Stepwise editing of a nanobody against a cyclophilin TM1367-like domain-containing protein

Target sequence: MSTKIKIHTASTGYVEAEIIEEKNPETSKAIIDSLPFESSASTWGEEVYFSIPVDVNEEKSQQEVEIGDCGYWPSGNCFCIFFGRTPASSGDKPVAASPVNVFGRVLGDPKVFNKVKDGETIKVEKA

Starting nanobody (VHH) sequence: EVQLVESGGGVVQPGGSLRLSCVASRIDYRITLAAWYRQTPGNQRDWLATILESGRKLYADSVKGRFTVSRDNAKNTVYLQMNSLRPEDTALYYCRDLKHRYWGQGTLVTVSS

Backbone model:
């Protein structure tokens, strides 16, 4: 049974995601152990990202990810939510600026994150 | 605290060129992942160009072929070379450090006859 989290912004309300521990287990554990956290959202194309109090290395990282993926970006210590094309994308799939450790996915329609504005407060906690 | 400082803005005729520069307020801070944005009054900041840590350069369709982003690591400076400027390029231009999410204060570019 996977751990579920909820992500909140004023623009989106609560959005559920699930932690996928199998892909990057050390990253997943570090994120779960650091919940809850609150940060300020930034956007980069169809990606929302924000700093979190987690400092882990690249694990089984990847640069091309799937729509709905949640990834940890070691370069910026960020939680990333991918919901479409980024400036680095050549096709329909999201492409990170540099490799990320995928640790979860948004449940439901990830395109709701198109509503998020740069600088908006974002909160993450266990569901 | 790190602030990004843009410079090189000014008034130019249509078809002209400008080169914008972006440096950090601290000389020990390295700009490795940077983007340029612009903003007109009442609108959101529009993404223009990104230079990745690998050196790969990315452009919005509206500026591709006219604008070039670059980074001089020796000078710790990011540039935006703007050629073939049009009146619709008039805006406040911002540099952003995407890794640590710093913004500059902006430099004004006005394209008018």
């Amino acid at each position: 049974m996977s751990t579920k989290i909820k992500i909140h912004t004023a623009s989106t309300g609560y959005v559920e995601a699930e932690i996928i521990e199998e892909k990057n287990p050390e990253t997943s554990k570090a994120i779960i152990d650091s919940l809850p956290f609150e940060s300020s959202a930034s956007t980069w194309g169809e990606e929302v990202y924000f700093s979190i109090p987690v400092d882990v290395n690249e694990e089984k990282s990847q640069q091309e990810v799937e729509i709905g993926d949640c990834g940890y970006w070691p370069s910026g210590n960020c939680f990333c939510i991918f919901f479409g094309r980024t400036p680095a994308s050549s096709g329909d799939k999201p492409v990170a600026a540099s490799p990320v450790n995928v640790f979860g996915r948004v449940l439901g329609d990830p395109k709701v994150f198109n509503k998020v504005k740069d600088g908006e407060t974002i909160k993450v906690e266990k569901a | 605290e790190v602030q990004l400082v843009e410079s090189g803005g000014g008034v130019v005729q249509p078809g002209g060129s400008l080169r914008l520069s972006c440096v950090a307020s601290r000389i020990d801070y390295r700009i490795t992942l940077a983007a340029w944005y612009r903003q007109t009054p009442g609108n959101q900041r529009d993404w223009l160009a990104t230079i990745l840590e690998s050196g790969r350069k990315l452009y919005a369709d509206s500026v591709k072929g006219r604008f070039t982003v670059s980074r001089d690591n020796a000078k710790n400076t990011v540039y935006l070379q703007m050629n073939s400027l049009r009146p619709e390029d008039t805006a406040l231009y911002y540099c952003r450090d995407l890794k640590h999410r710093y913004w500059g204060q902006g430099t004004l570019v006005t394209v008018s006859s």

The site on this cyclophilin-like target comprises strand residues Ser40, Ser42, Thr43, Trp44, Tyr49, Phe50, Ser51, Trp73 and Cys78, helical residues Ser75 and Gly76, and loop residues Pro87, Ala88, Ala97 and Asp118. The binder approaches it with all three CDRs and part of its framework. Residues are numbered sequentially, without an antibody numbering scheme. All structures and binding outcomes here are computed, not measured.

Step 1. The R96K variant shows better predicted binding. In CDR3, lysine keeps arginine's hydrogen bond to target Ser42 and salt bridge with Asp118, while binder Arg101 gains contact with target Phe50. The smaller cationic group may leave its neighbours more room. R96K enters the working design.

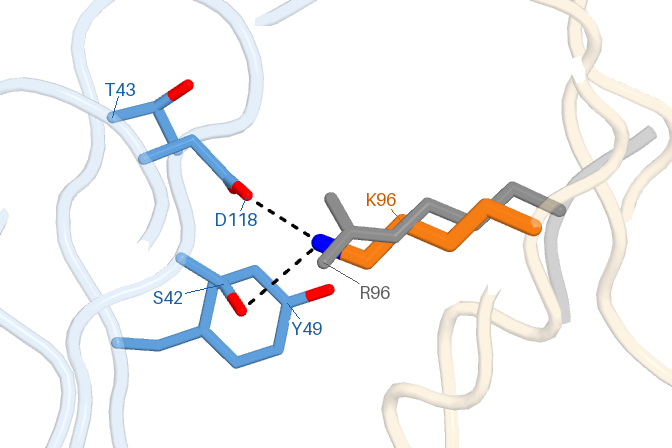
R96K beside target Ser42, Tyr49 and Asp118, with the old side chain gray, the new one orange and target residues blue. Dashes in these pictures mark polar contacts in a single prediction; the text goes by what most predictions agree on, which may be fewer bonds.

Step 2. The prediction for K99L is improved binding. This CDR3 position lies against target Trp73 and Ser75 both before and after the edit. Leucine plausibly suits the tryptophan ring by offering a nonpolar surface with no charge to shield from water. K99L is carried forward.

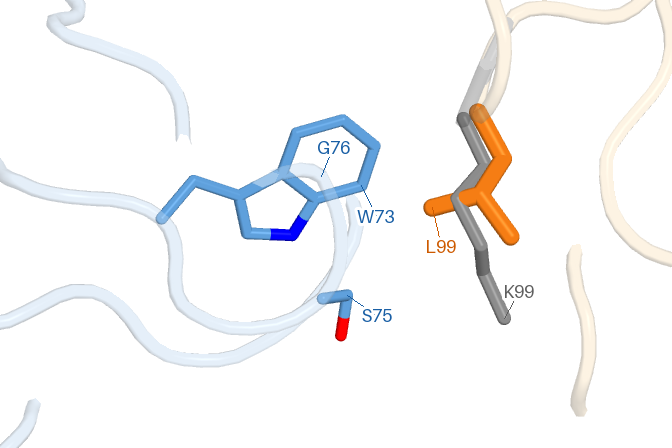
K99L with target Trp73, Ser75 and Gly76.

Step 3. With R101Q, predicted binding stays about level. In CDR3, glutamine preserves the hydrogen bonds to target Ser42 and Ser51 and the packing against Ser42 and Tyr49, but loses arginine's bond to the Ser40 backbone. Neither that bond nor the positive charge seems essential. The working design keeps Arg101.

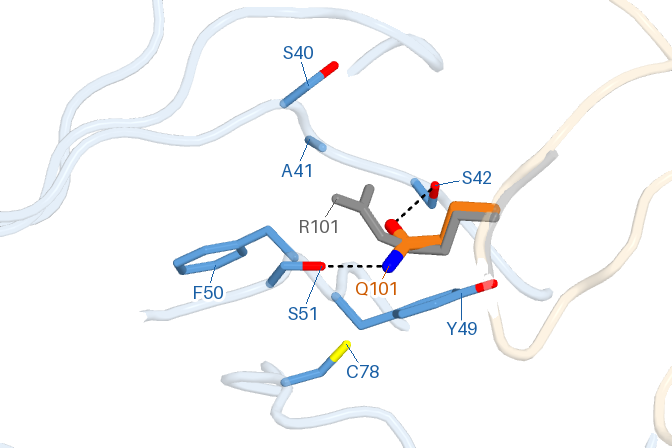
R101Q with target Ser40, Ser42, Tyr49 and Ser51.

Step 4. For the S54D and R101Q variant, modelled binding deteriorates. Gln101 behaves as in step 3, and CDR2 position 54 has no lasting target contact as serine or aspartate. Binder Leu33, however, loses touch with target Ala97. Since R101Q alone is neutral, S54D is the likelier cause, perhaps acting indirectly. The pair is dropped.

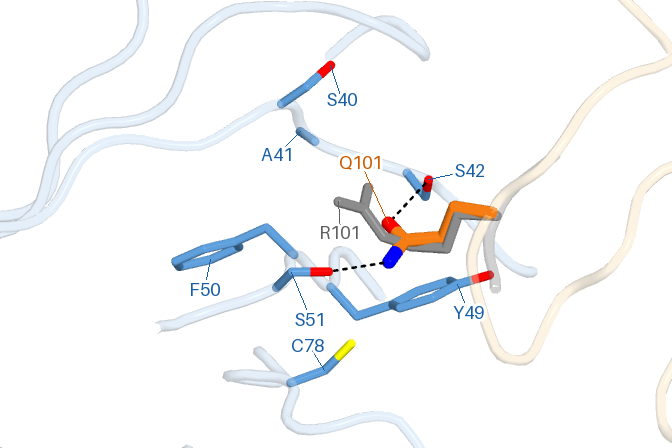
R101Q, one edit of the pair, with target Ser42, Tyr49 and Ser51.

Step 5. The predicted consequence of L52F is greatly weakened binding. Leucine at this CDR2 position bridges target Trp44 and Ala97, whereas phenylalanine meets only Ala97, and binder Leu33 loses its own Ala97 contact. The rigid ring probably fits this space poorly and disturbs the adjacent packing. Leu52 stays.

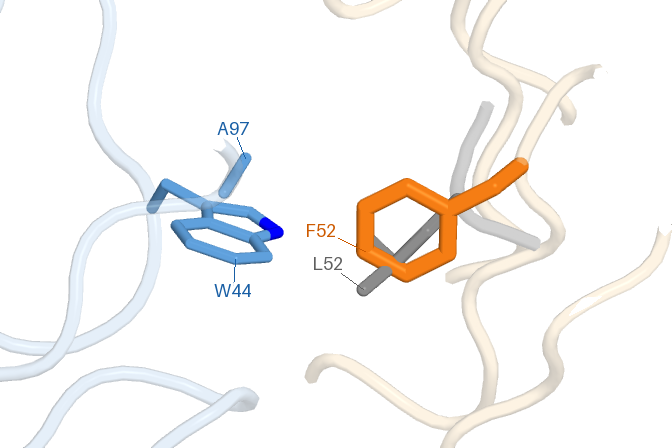
L52F with target Trp44 and Ala97.

Step 6. Together, L33Y and L99V appear highly detrimental to binding in the model. In CDR1, Tyr33 retains leucine's contacts with target Trp73 and Ala97 and adds a hydrogen bond to target Ser98. The shorter Val99 only grazes target Trp73, Ser75 and Gly76, and binder Leu52 parts from target Trp44. Lost packing may outweigh the new bond, but the edits cannot be separated. Neither is kept.

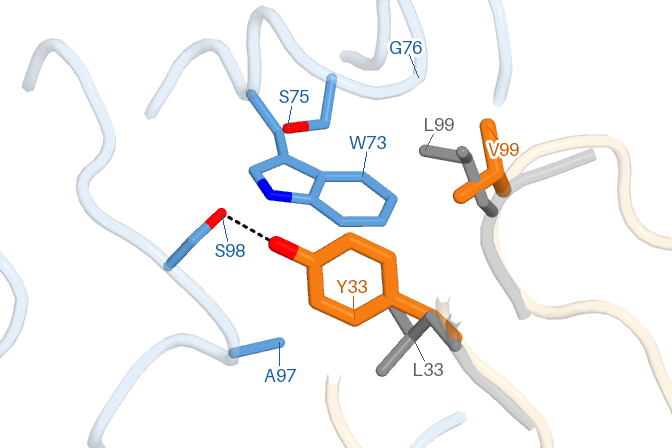
L33Y and L99V with target Trp73, Ser75, Ala97 and Ser98.

Step 7. The L52F and R101N variant shows much poorer predicted binding. No reliable bound arrangement emerges to compare with Leu52's packing against target Trp44 and Ala97 or Arg101's hydrogen bonds. Asparagine may be too short to reach the target serines, but L52F is already damaging alone, so R101N cannot be judged. Both are discarded.

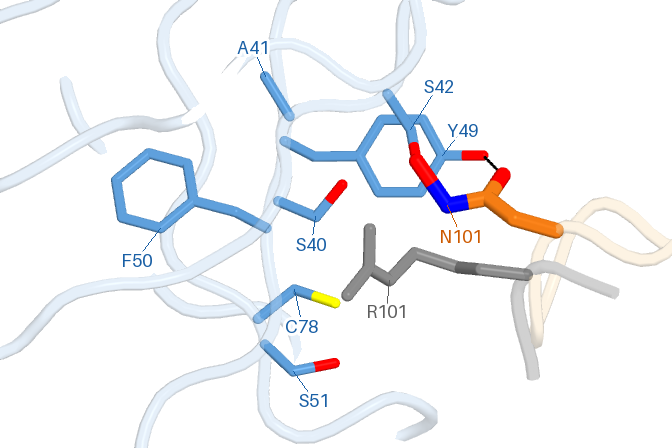
R101N with target Ser40, Ser42, Tyr49 and Ser51.

Step 8. The prediction for R101Y is far poorer binding. Arginine bonds to target Ser40, Ser42 and Ser51, while with tyrosine the binder cannot be placed with confidence. A stiff ring presumably cannot follow the path that flexible arginine or glutamine takes alongside target Tyr49. The edit is rejected.

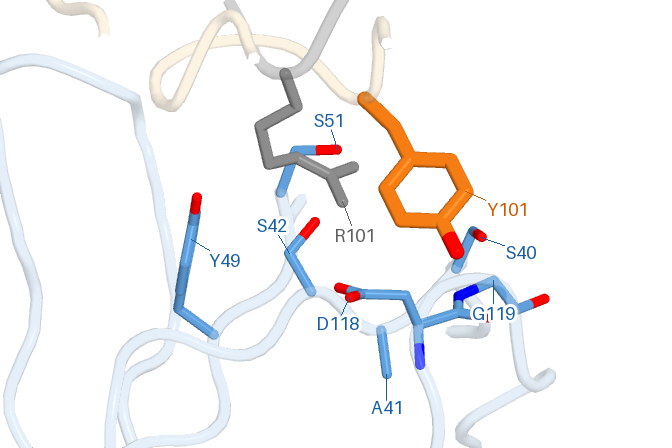
R101Y with target Ser42, Tyr49, Ser51 and Asp118.

Step 9. With E53H and L98I, predicted binding drops sharply. Beforehand, Glu53 in CDR2 only brushes target Ser75 and Ser98, while Leu98 in CDR3 rests against target Trp44 and makes a backbone hydrogen bond to Tyr49. The variant's placement is uncertain. Isoleucine, which branches closer to the backbone, could disturb both Leu98 interactions, although E53H may contribute. Neither edit is retained.

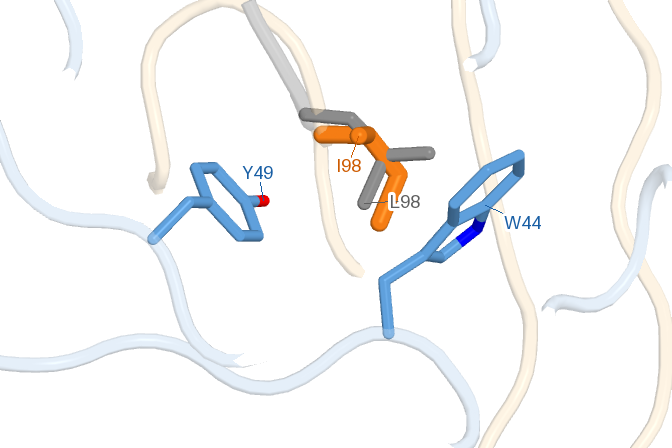
L98I with target Trp44 and Tyr49.

Step 10. For the L52Y and L99F variant, modelled binding deteriorates severely. The original leucines cover target Trp44 and Ala97, and Trp73 and Ser75, respectively; with the aromatic replacements, no dependable complex is obtained. Tyr52 may share phenylalanine's apparent difficulty in step 5, leaving the effect of Phe99 unresolved. Both leucines remain.

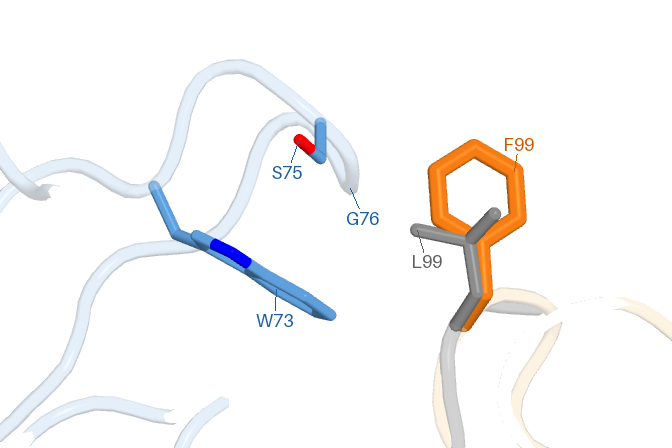
L99F with target Trp73, Ser75 and Gly76.

Step 11. The predicted consequence of L98F is much weaker binding. Leucine's contact with target Trp44 and backbone bond to Tyr49 give way to an uncertain binding arrangement. Phenylalanine is also hydrophobic, so the problem probably lies in shape or bulk. The working design keeps Leu98.

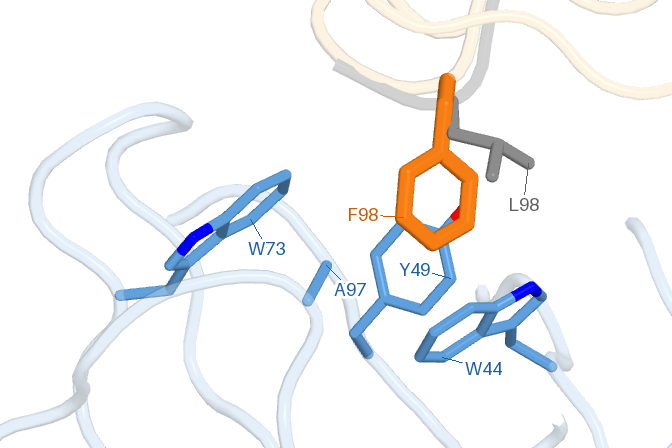
L98F among target Trp44, Tyr49, Trp73 and Ala97.

Step 12. In combination, L58P and K96R appear very unfavorable for modelled binding. In CDR2, Leu58 spans target Trp44, Pro87 and Ala88, but proline reaches only Pro87. Position 96 keeps its salt bridge with target Asp118. Binder Arg56 gains a hydrogen bond to the target's Ala88 backbone, while binder Leu33 loses target Ala97 and binder Arg101 loses its bond to target Ser40. Reduced packing and the reversal of step 1 may both matter. The pair is set aside.

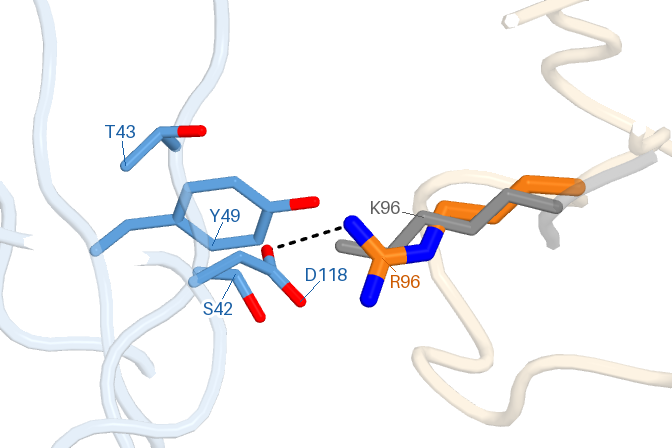
K96R with target Ser42, Thr43, Tyr49 and Asp118.

Step 13. The R101E variant shows far poorer predicted binding. Arginine's bonds to the target serines give way to an unreliable model of the complex. Glutamate resembles the tolerated glutamine in size, but is negatively charged and its side chain cannot ordinarily donate hydrogen bonds. Either difference could explain the loss. Arg101 is retained.

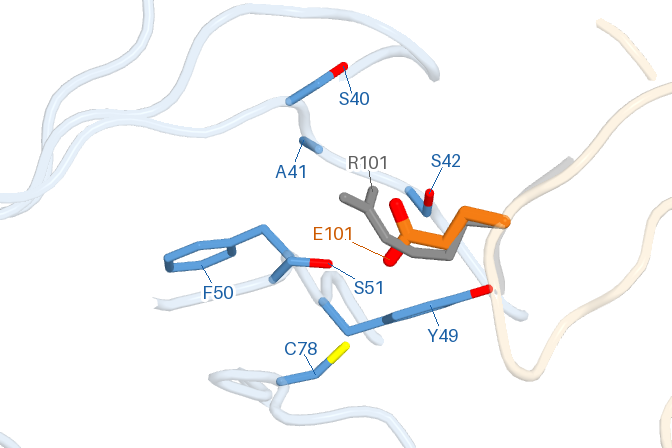
R101E with target Ser40, Ser42, Tyr49 and Ser51.

Step 14. The prediction for R101W is much poorer binding, with no trustworthy placement of the binder. Tryptophan can donate a hydrogen bond, but its broad ring probably cannot fit where arginine runs past target Ser42 and Tyr49, consistent with tyrosine in step 8. The edit is not adopted.

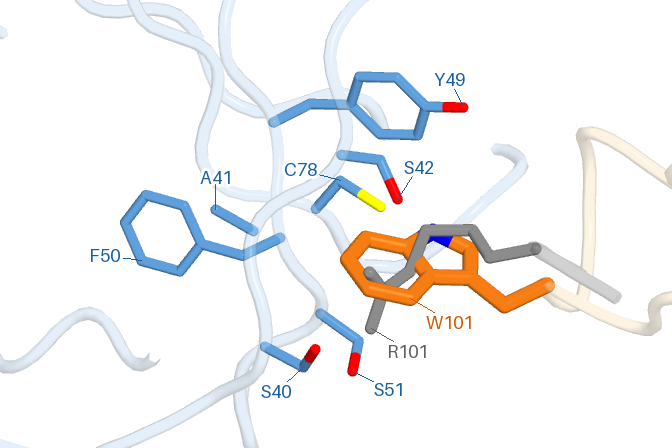
R101W with target Ser42, Tyr49, Phe50 and Ser51.

Step 15. With L98V and L99T, predicted binding falls steeply. The two CDR3 leucines lie against target Trp44 and Trp73, respectively, and the variant has no well-defined bound position. Both replacements are shorter and branch near the backbone, so they may fall short of the rings. Their separate effects are unknown, and neither is kept.

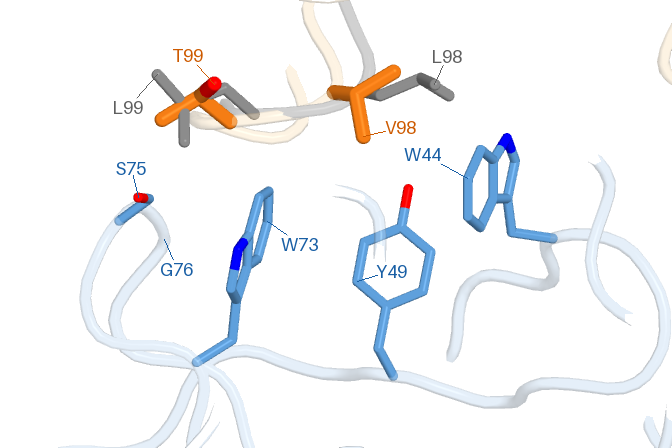
L98V and L99T with target Trp44, Tyr49, Trp73 and Ser75.

Step 16. For the Y29S and R101Q variant, modelled binding improves. Gln101 again bonds to target Ser42 and Ser51 and lies against Tyr49, giving up the Ser40 backbone. CDR1 position 29 makes no persistent target contact as tyrosine or serine. Because R101Q alone is neutral, the gain probably comes from Y29S, alone or in combination, though the contacts do not explain it. Both edits join the working design.

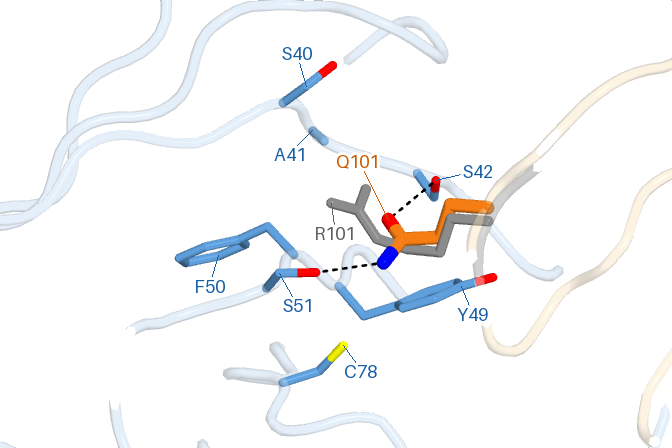
R101Q, one edit of the pair, with target Ser40, Ser42, Tyr49 and Ser51.

Step 17. The predicted consequence of R56H is weakened binding. In CDR2, arginine lightly touches target Ala88, whereas the shorter, mostly uncharged histidine holds no contact. Reach or charge may help at this edge of the site, although so faint a contact is thin evidence. Arg56 stays.

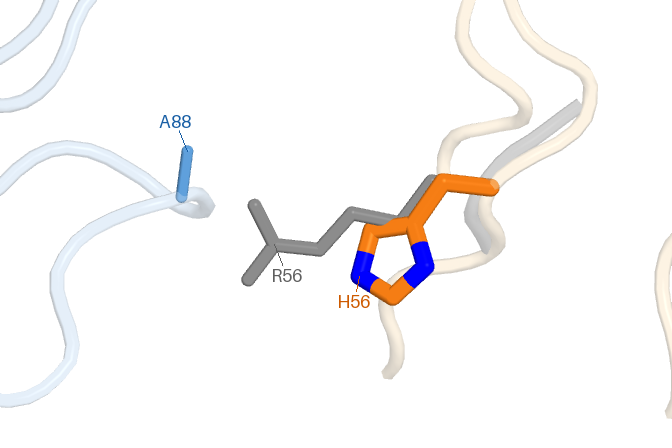
R56H with target Ala88.

Step 18. L33D appears strongly detrimental to predicted binding. Leucine sits against target Trp73 and Ala97, and with aspartate the model finds no convincing bound position. A short, charged side chain would be costly to bury against these nonpolar residues, which probably accounts for the result. Leu33 is retained.

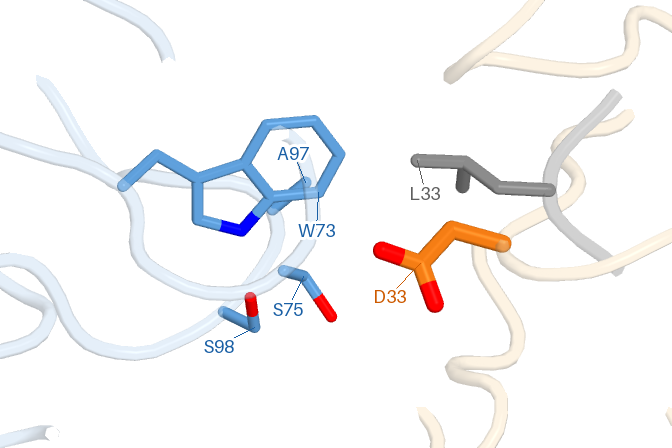
L33D with target Trp73, Ser75, Ala97 and Ser98.

The best design overall is that of step 16, carrying Y29S, R96K, K99L and R101Q. It is predicted to bind far better than the starting nanobody, and its interface is modelled with confidence.

Final sequence: EVQLVESGGGVVQPGGSLRLSCVASRIDSRITLAAWYRQTPGNQRDWLATILESGRKLYADSVKGRFTVSRDNAKNTVYLQMNSLRPEDTALYYCKDLLHQYWGQGTLVTVSS

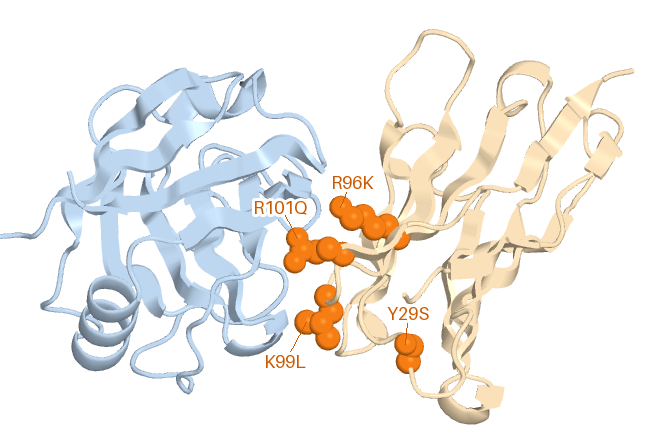
The final complex, with the target pale blue, the binder pale orange and side chains that differ from the start shown as orange spheres.

Against this target, the predictions favor medium-sized aliphatic side chains around Trp44 and Trp73. Binder Leu52, Leu58 and Leu98 meet Trp44, while Leu33 and Leu99 meet Trp73. Binder Leu33 and Leu52 also cover target Ala97, and Leu58 extends to target Pro87 and Ala88. In support, binder Thr50 hydrogen-bonds to target Trp44, and framework residues Trp47 and Trp103 contact target Pro87 and Asp118, respectively.

On the polar side, the predictions favor a positive charge at binder position 96 facing target Asp118, with lysine preferred to arginine. Position 101 suits a long, flexible hydrogen-bond donor, glutamine or arginine, reaching target Ser42 and Ser51. At the periphery, Arg56 is preferred to histidine, and serine appears favorable at binder positions 29 and 54.

The predictions disfavor phenylalanine at binder positions 52 and 98, aspartate at 33, and glutamate or the aromatics tyrosine and tryptophan at 101. Isoleucine, valine, threonine or proline in place of the interface leucines also warrants caution, although these appear only in paired edits. A new hydrogen bond does not rescue predicted binding in the variants that also lose packing against the target's tryptophans.